# Fitting a small helical binder to a UPF0033 protein

A cysteine, followed directly by a proline, marked the loop at one side of our site. Beside it lay a helical surface where leucines and a tyrosine mingled with charged side chains. The target was a UPF0033 domain-containing protein from Halothiobacillus, possibly just one domain of it, and the binder was a minibinder of 73 residues.

Target sequence: MSTLIVDARGLRCPMPLLKARKAISSLKDGAQLEVWATDPGAEADFKAYCEQAGHDLLRMEPGRDEEGATWLKIVLVCRR

Starting binder: DDELDEVIRYFDDLFDELGVDSEEARRLKREFERAMRRRFRAYKESKSSRAFVIFIIDLLDEFEKIIERIKSR

Modelled complex:
Amino acid sequence: MSTLIVDARGLRCPMPLLKARKAISSLKDGAQLEVWATDPGAEADFKAYCEQAGHDLLRMEPGRDEEGATWLKIVLVCRR
Amino acid sequence: DDELDEVIRYFDDLFDELGVDSEEARRLKREFERAMRRRFRAYKESKSSRAFVIFIIDLLDEFEKIIERIKSR
């Protein structure tokens, strides 16, 4: 099982969601997508997106780097 | 509007990656851009997270339909 990573750090609304949705178009049912975002609205946007599109939102957790949690890691499962 | 301009540029890049340069493809691209601007205006007037998500989903669904039409020709 492979996980596709979309790096959307530094991008503002609506670009993280737009990039994530486009990446999902190439995924099969059950594949994972991991999105990296710094936009403060990303948490709410991806929760609403998964609810609306029917994808499973597995988790949201702070990104791991040397300066602390300045970004968000969003993991979802594509459901078709 | 900076948000709209970024979305337009993103889709322009996607159309360029397809490498299709037919009159039909150019016409569909213009229609897509007009639809994008209408949907963006509706989103701005509503200002809700749900309207934003719907705007993004509808926009990409329309793009995928256009791509399918281009590839089927």

All structures and effects on binding here were computed, and the predictions may be mistaken.

The binder met the target with two helices. From helix 1, E6, V7, Y10, F11 and L14 lay along target P14, M15, L18 and K22. From helix 3, F52, V53, I56, I57 and L60 covered the surface from target C13 and L17 to Y49 and Q52, while D61 and E64 formed salt bridges with target R21. A script chose the replacements, and each mutant was made from, and compared with, the best binder so far, which we'll call the working design.

## 1. L60F

We began on helix 3, where binder L60 rested against target L18 and R21. Phenylalanine there was predicted to stabilize the complex, and this mutant became the working design. The ring kept both neighbors and also reached target K22. Arginine and lysine have long hydrocarbon stems beneath their charges, and a broad ring probably covered those better than leucine did.

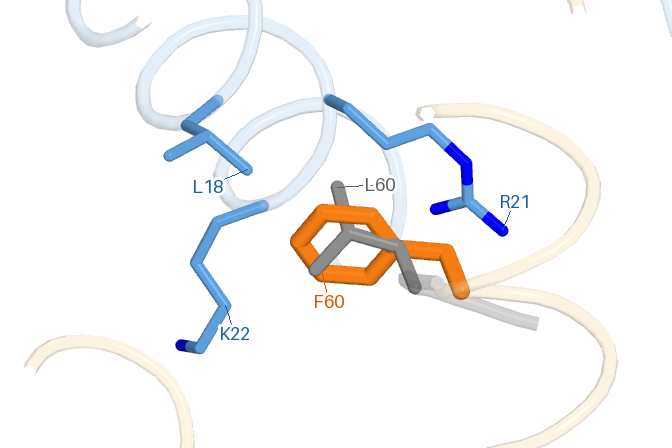
L60F beside target L18, R21 and K22, with the old side chain in gray, the new one in orange and target residues in blue. Throughout, dashed lines are the polar contacts of just the one model drawn; the text goes by what most predictions agree on, which may be fewer bonds.

## 2. E3W/V53I/F60R

Binder E3 touched target P14, V53 sat against target A48, Y49 and Q52, and F60 had the contacts we just saw. Replacing all three was predicted to destabilize the complex severely. The mutant had no reliable placement on the target, so there were no new contacts to read. An arginine facing target R21 and K22 could have been repelled, but the other replacements may have contributed.

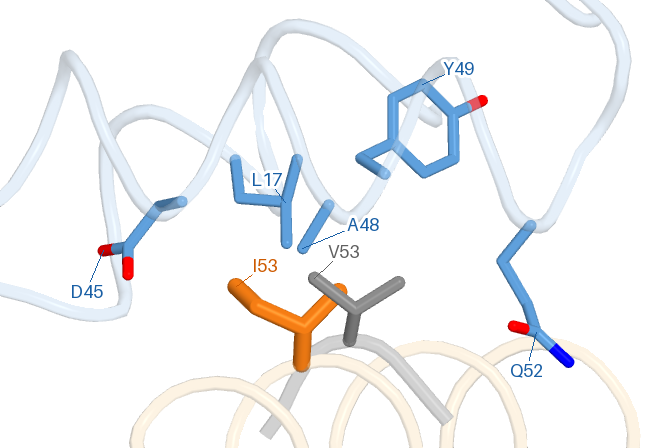
V53I among target L17, D45, A48, Y49 and Q52.

## 3. Y10F

On helix 1, binder Y10 lay against target L18 and K22, and this replacement removed only its hydroxyl. The predicted result was a large stabilization, so F10 joined the working design. The ring now touched target K19 as well, and binder E17 gained a salt bridge with target K22. Perhaps the hydroxyl had been costly to bury, or had kept the ring from settling closely.

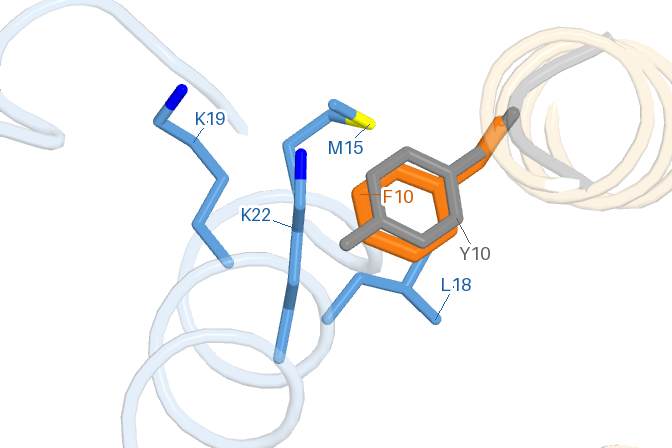
Y10F near target M15, L18, K19 and K22.

## 4. D2N

Binder D2, near the start of the chain, had no lasting contact with the target. Asparagine left the predicted stability essentially unchanged, and we kept D2. The new side chain found no partner either, so the lost charge apparently mattered little.

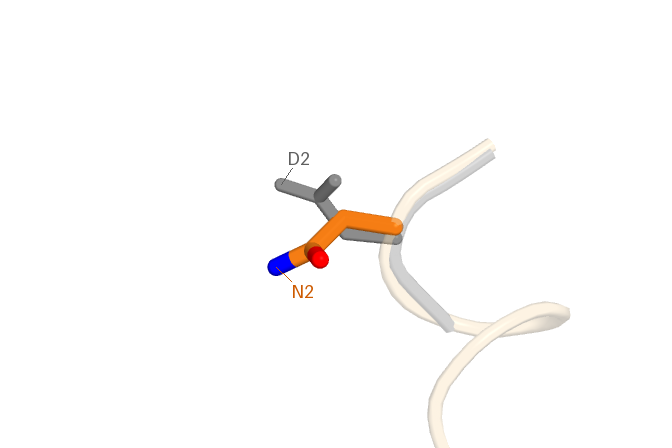
D2N, with no target residue close enough to be drawn.

## 5. S49Y

Binder S49 touched target A44 and made a hydrogen bond to target D45. Putting tyrosine in its place was predicted to destabilize the complex greatly. The ring still touched both residues, but the hydrogen bond was gone. Serine probably held its hydroxyl at a suitable distance from the carboxylate, whereas tyrosine carried it much farther out and added bulk.

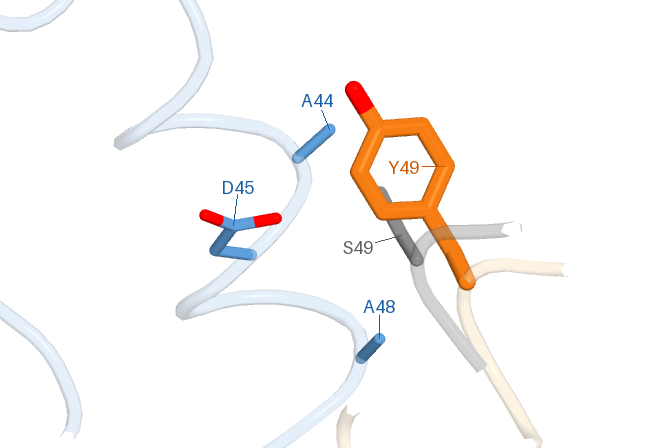
S49Y next to target A44, D45 and A48.

## 6. E6R/I56K/F60L

Here binder E6 touched target P14 and M15, I56 lay against target L17, L18 and R21, and F60 covered target R21 and K22. A large destabilization was predicted, and the model could not settle on how this mutant bound. Lysine at 56 was a plausible culprit, since it put a charge against leucines and near an arginine. However, the mutant also reversed a charge at 6 and gave up the ring at 60.

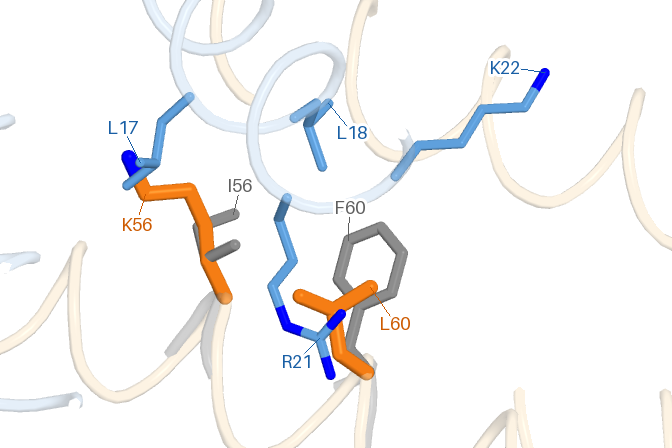
I56K and F60L, with the mutant laid onto the earlier design's pose, near target L17, L18, R21 and K22.

## 7. F60M

Next, methionine alone replaced binder F60 over target R21 and K22. This was predicted to destabilize the complex. Methionine reached the same two residues, although binder E17 lost its salt bridge with target K22. As with the original leucine, being nonpolar seemed insufficient, and a flat, rigid ring probably made the better cover.

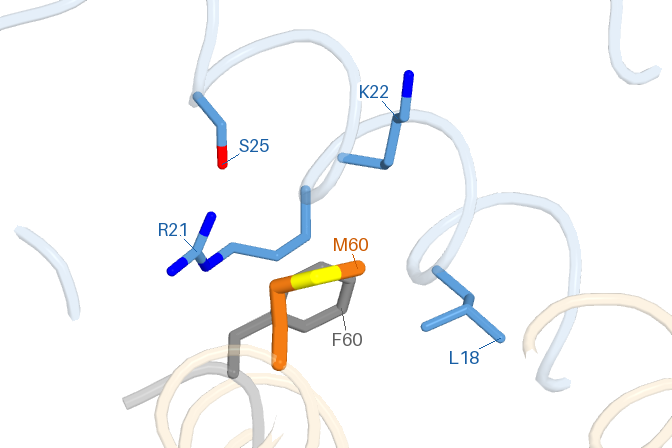
F60M beside target L18, R21, K22 and S25.

## 8. S49I/V53M/I54L

All three positions belonged to helix 3. Binder S49 bonded to target D45, V53 met target A48, Y49 and Q52, and I54 touched target Q52. Together, the replacements were predicted to destabilize the complex sharply. Binder I49 lost hold of the target, L54 stayed with target Q52, and M53 lay against target P14, L17 and D45 instead. That change of partners suggested a shifted helix, though we could not pin it on one replacement.

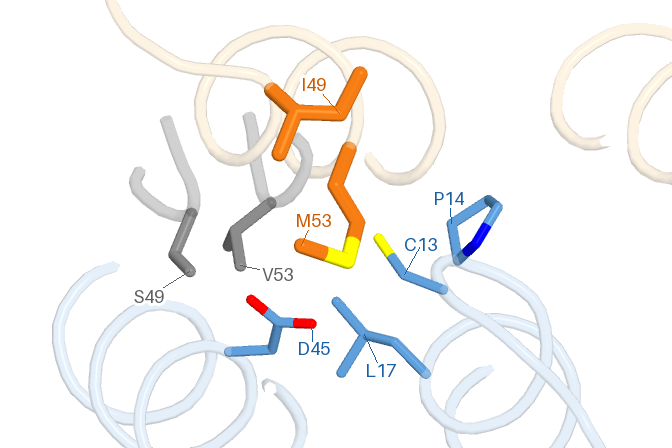
V53M and S49I, with the old binder laid onto the new pose, near target C13, P14, L17 and D45.

## 9. F10N

Binder F10 spanned target L18, K19 and K22. With asparagine there, the complex was predicted to be far less stable. The short, polar side chain touched only target L18, and the salt bridge from binder E17 to target K22 disappeared. An amide likely left much of this greasy patch uncovered.

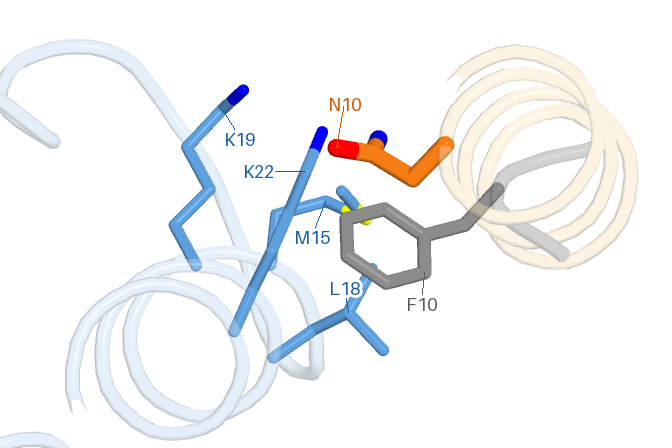
F10N facing target M15, L18, K19 and K22.

## 10. E17Q/R50Y/F60Q

Binder E17 paired with target K22, R50 only grazed target Q52, and F60 lay over target R21 and K22. The prediction for this mutant was a severe destabilization, with no trustworthy bound arrangement. Losing both a charge partner and a ring around target K22 was a reasonable explanation, but the individual effects could not be separated.

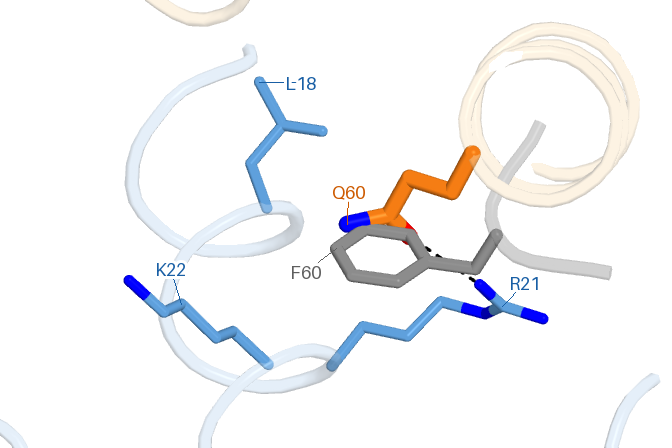
F60Q near target L18, R21 and K22.

## 11. I57V

Binder I57 leaned on target Y49 and Q52, and valine shortened it by one carbon. That was predicted to destabilize the complex. V57 kept target Y49 but no longer reached Q52, and binder I54 also lost target Q52. This position appeared to need the longer reach.

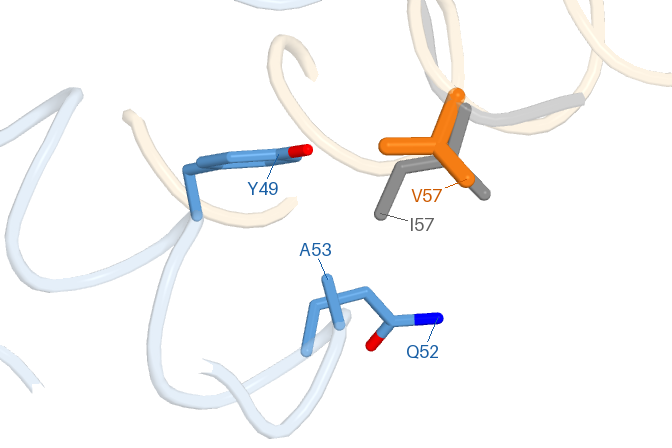
I57V beside target Y49, Q52 and A53.

## 12. E17A/R50P/F52Y

Binder E17 held its salt bridge to target K22, R50 brushed target Q52, and F52 nestled among target C13, P14, L17 and D45. These replacements were predicted to destabilize the complex heavily. Binder Y52 kept the old contacts and even added a hydrogen bond to the backbone of target P14. But A17 and P50 made no lasting contacts, and binder S49 lost its bond to target D45. Proline may have disturbed helix 3, so this mutant told us little about tyrosine alone.

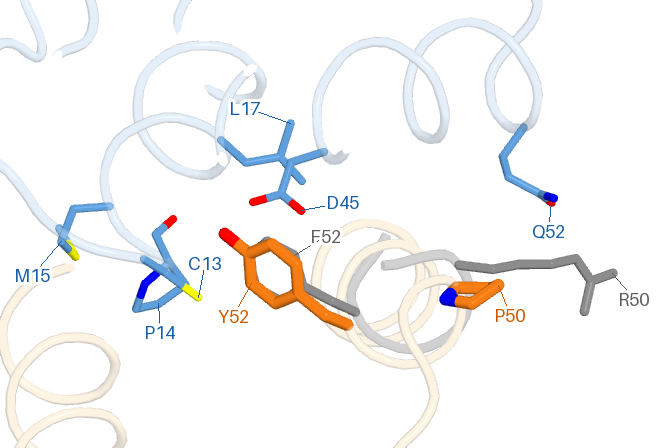
F52Y and R50P with target C13, P14, M15, L17, D45 and Q52.

## 13. F10W

We returned to binder F10, against target L18, K19 and K22, this time with tryptophan. The larger ring was predicted to destabilize the complex greatly. It kept those neighbors and added target M15, yet binder E3 and E6 lost target P14, and E17 lost its salt bridge. The bulk may have displaced helix 1. With tyrosine and asparagine also behind phenylalanine, the position seemed to prefer a wholly nonpolar ring of moderate size.

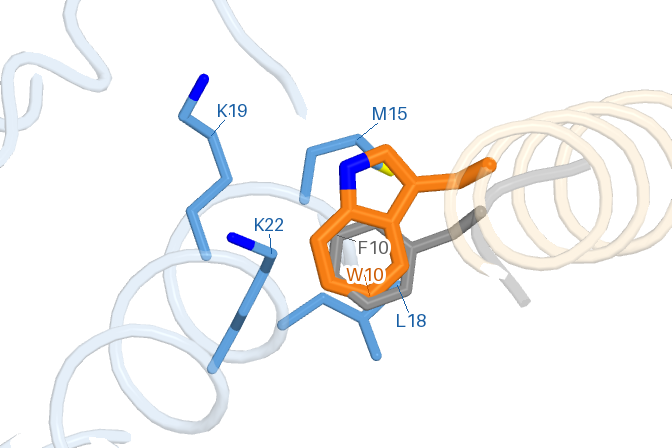
F10W against target M15, L18, K19 and K22.

## 14. F52L

Binder F52 sat by the cysteine loop, touching target C13, P14, L17 and D45. Leucine was predicted to stabilize the complex, and it entered the working design. It kept the same neighbors, while binder V7 and F11 gained target L18, and F10 gained target M15. A smaller side chain may have let helix 1 settle differently, but those same gains had appeared in destabilized mutants, so they did not explain the result by themselves.

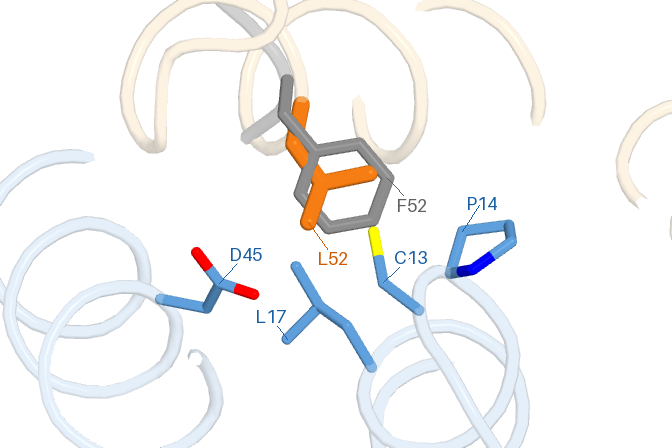
F52L among target C13, P14, L17 and D45.

## 15. E3M

Binder E3 touched target P14 at the edge of the interface. Methionine there was predicted to be roughly neutral for the complex, and the working design stayed as it was. M3 reached target C13 as well as P14, but binder E6 and V7 lost contacts, so gains and losses may have canceled.

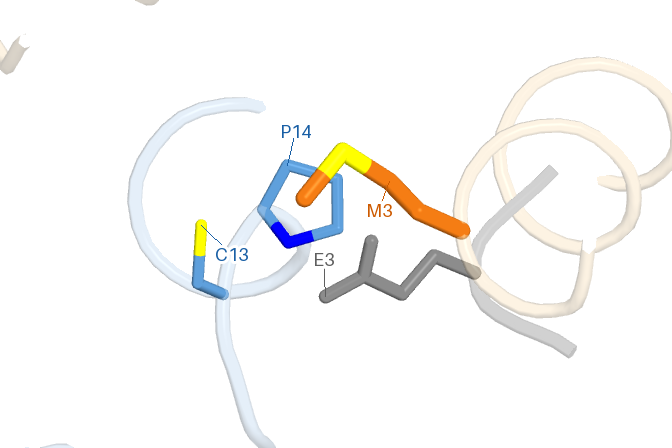
E3M next to target C13 and P14.

## 16. E3M/S48T/I57L

The same replacement of binder E3, at target P14, now came with two others. Binder S48 sat in a loop without a regular target partner, and I57 touched target Y49 and Q52. The combination was predicted to stabilize the complex, and all three were carried forward. M3 touched target P14, T48 remained free of the target, and L57 added target A53 to the old contacts. Since E3M alone had been neutral, leucine's different reach was an attractive explanation, though it was never tested separately.

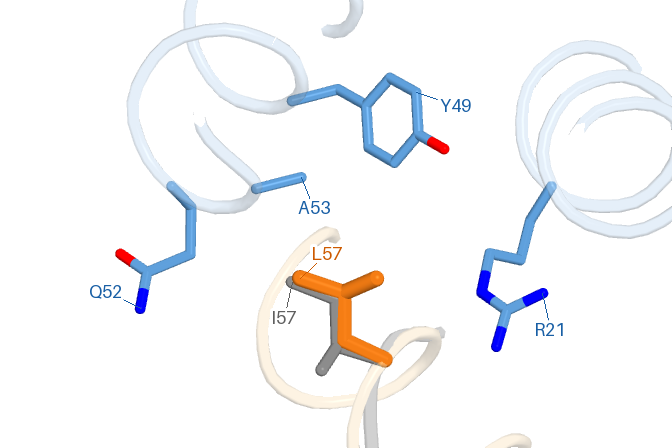
I57L with target R21, Y49, Q52 and A53.

## 17. E6D/I54R/F60L

By now binder E6 formed a salt bridge with target R12, while I54 touched target Q52 and F60 covered target R21 and K22. Changing these three brought a large predicted destabilization. D6 kept the salt bridge, but R54 scarcely reached target Q52, and L60 met target L18 and R21 without K22. Binder L57 also lost target Q52 and A53. Our earlier comparison at 60 suggested that losing the ring was part of the cost.

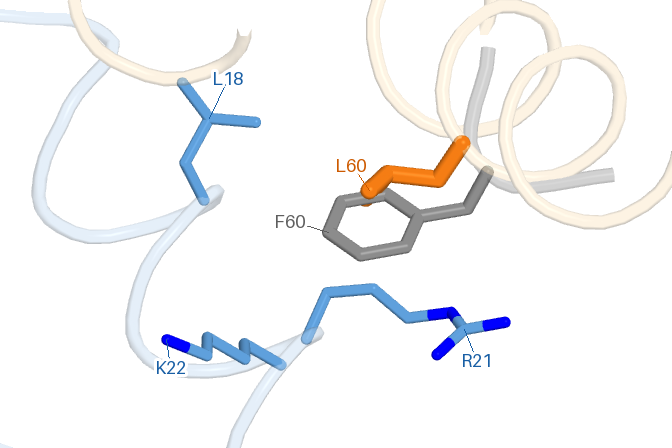
F60L near target L18, R21 and K22.

## 18. E45K

Binder E45, on helix 2, made no persistent contact with the target. Reversing its charge was predicted neither to stabilize nor to destabilize the complex appreciably, so E45 stayed. Lysine did not engage the target either, which probably explained the indifference.

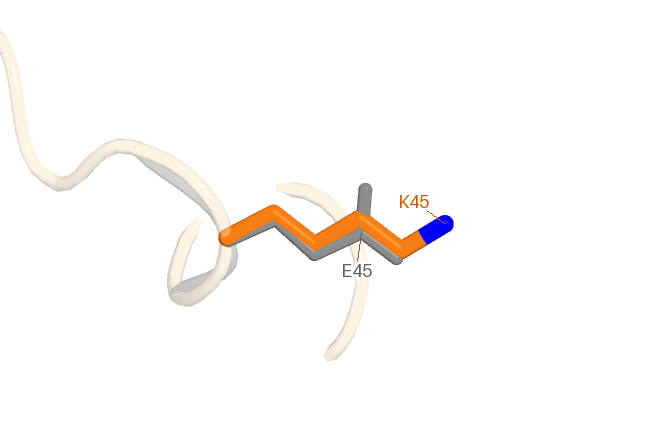
E45K, with no target residue near enough to show.

## 19. R73Q

Binder R73 ended the chain and had no regular partner on the target. With glutamine, predicted stability was about the same, and we retained the arginine. Q73 also stayed out of the interface, where it presumably had little influence.

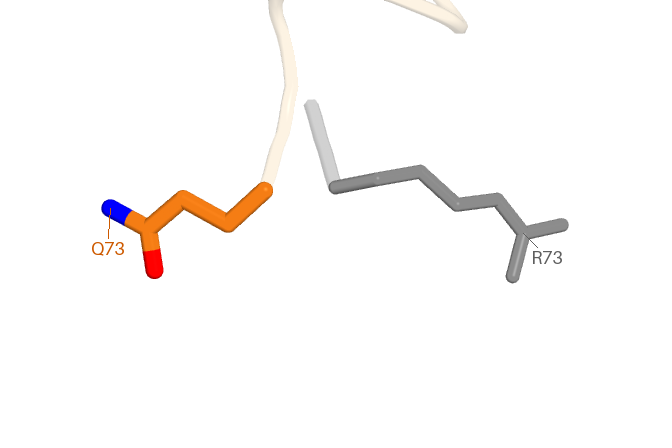
R73Q, with no target residue within drawing range.

## What this target wanted

The best design was mutant 16, carrying E3M/Y10F/S48T/F52L/I57L/L60F relative to the start. Its complex was predicted to be far more stable than the starting one, and the interface was modelled with confidence.

Final binder: DDMLDEVIRFFDDLFDELGVDSEEARRLKREFERAMRRRFRAYKESKTSRALVIFILDLFDEFEKIIERIKSR

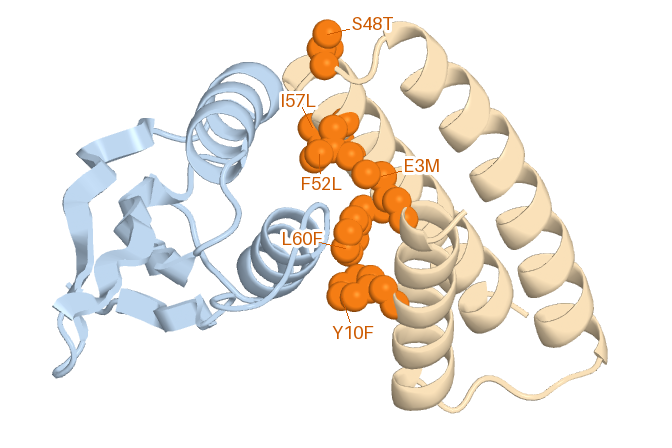
The final complex, with the target in pale blue, the binder in pale orange and the side chains that differ from the start as orange spheres.

The predictions favored phenylalanine at binder positions 10 and 60, covering target L18 and the stems of R21 and K22. Between the cysteine loop and the target's helices, they favored aliphatic side chains: leucine over phenylalanine at 52, beside target L17, and something longer than valine at 57, against target Y49 and Q52. Binder V53 and I56 completed this nonpolar core, although neither was changed alone.

Around the core, the favored design kept a small hydrogen-bond donor, binder S49, at target D45. Its glutamates E6, E17 and E64 paired with target R12, K22 and R21, respectively. Single replacements at binder positions 2, 3, 45 and 73 made little predicted difference.

The predictions argued against polar or oversized side chains at 10, a bulky ring at 49, shortening 57 and giving up the ring at 60. Less directly, because they came in combinations, they also warned against positive charges in the core and a proline in helix 3.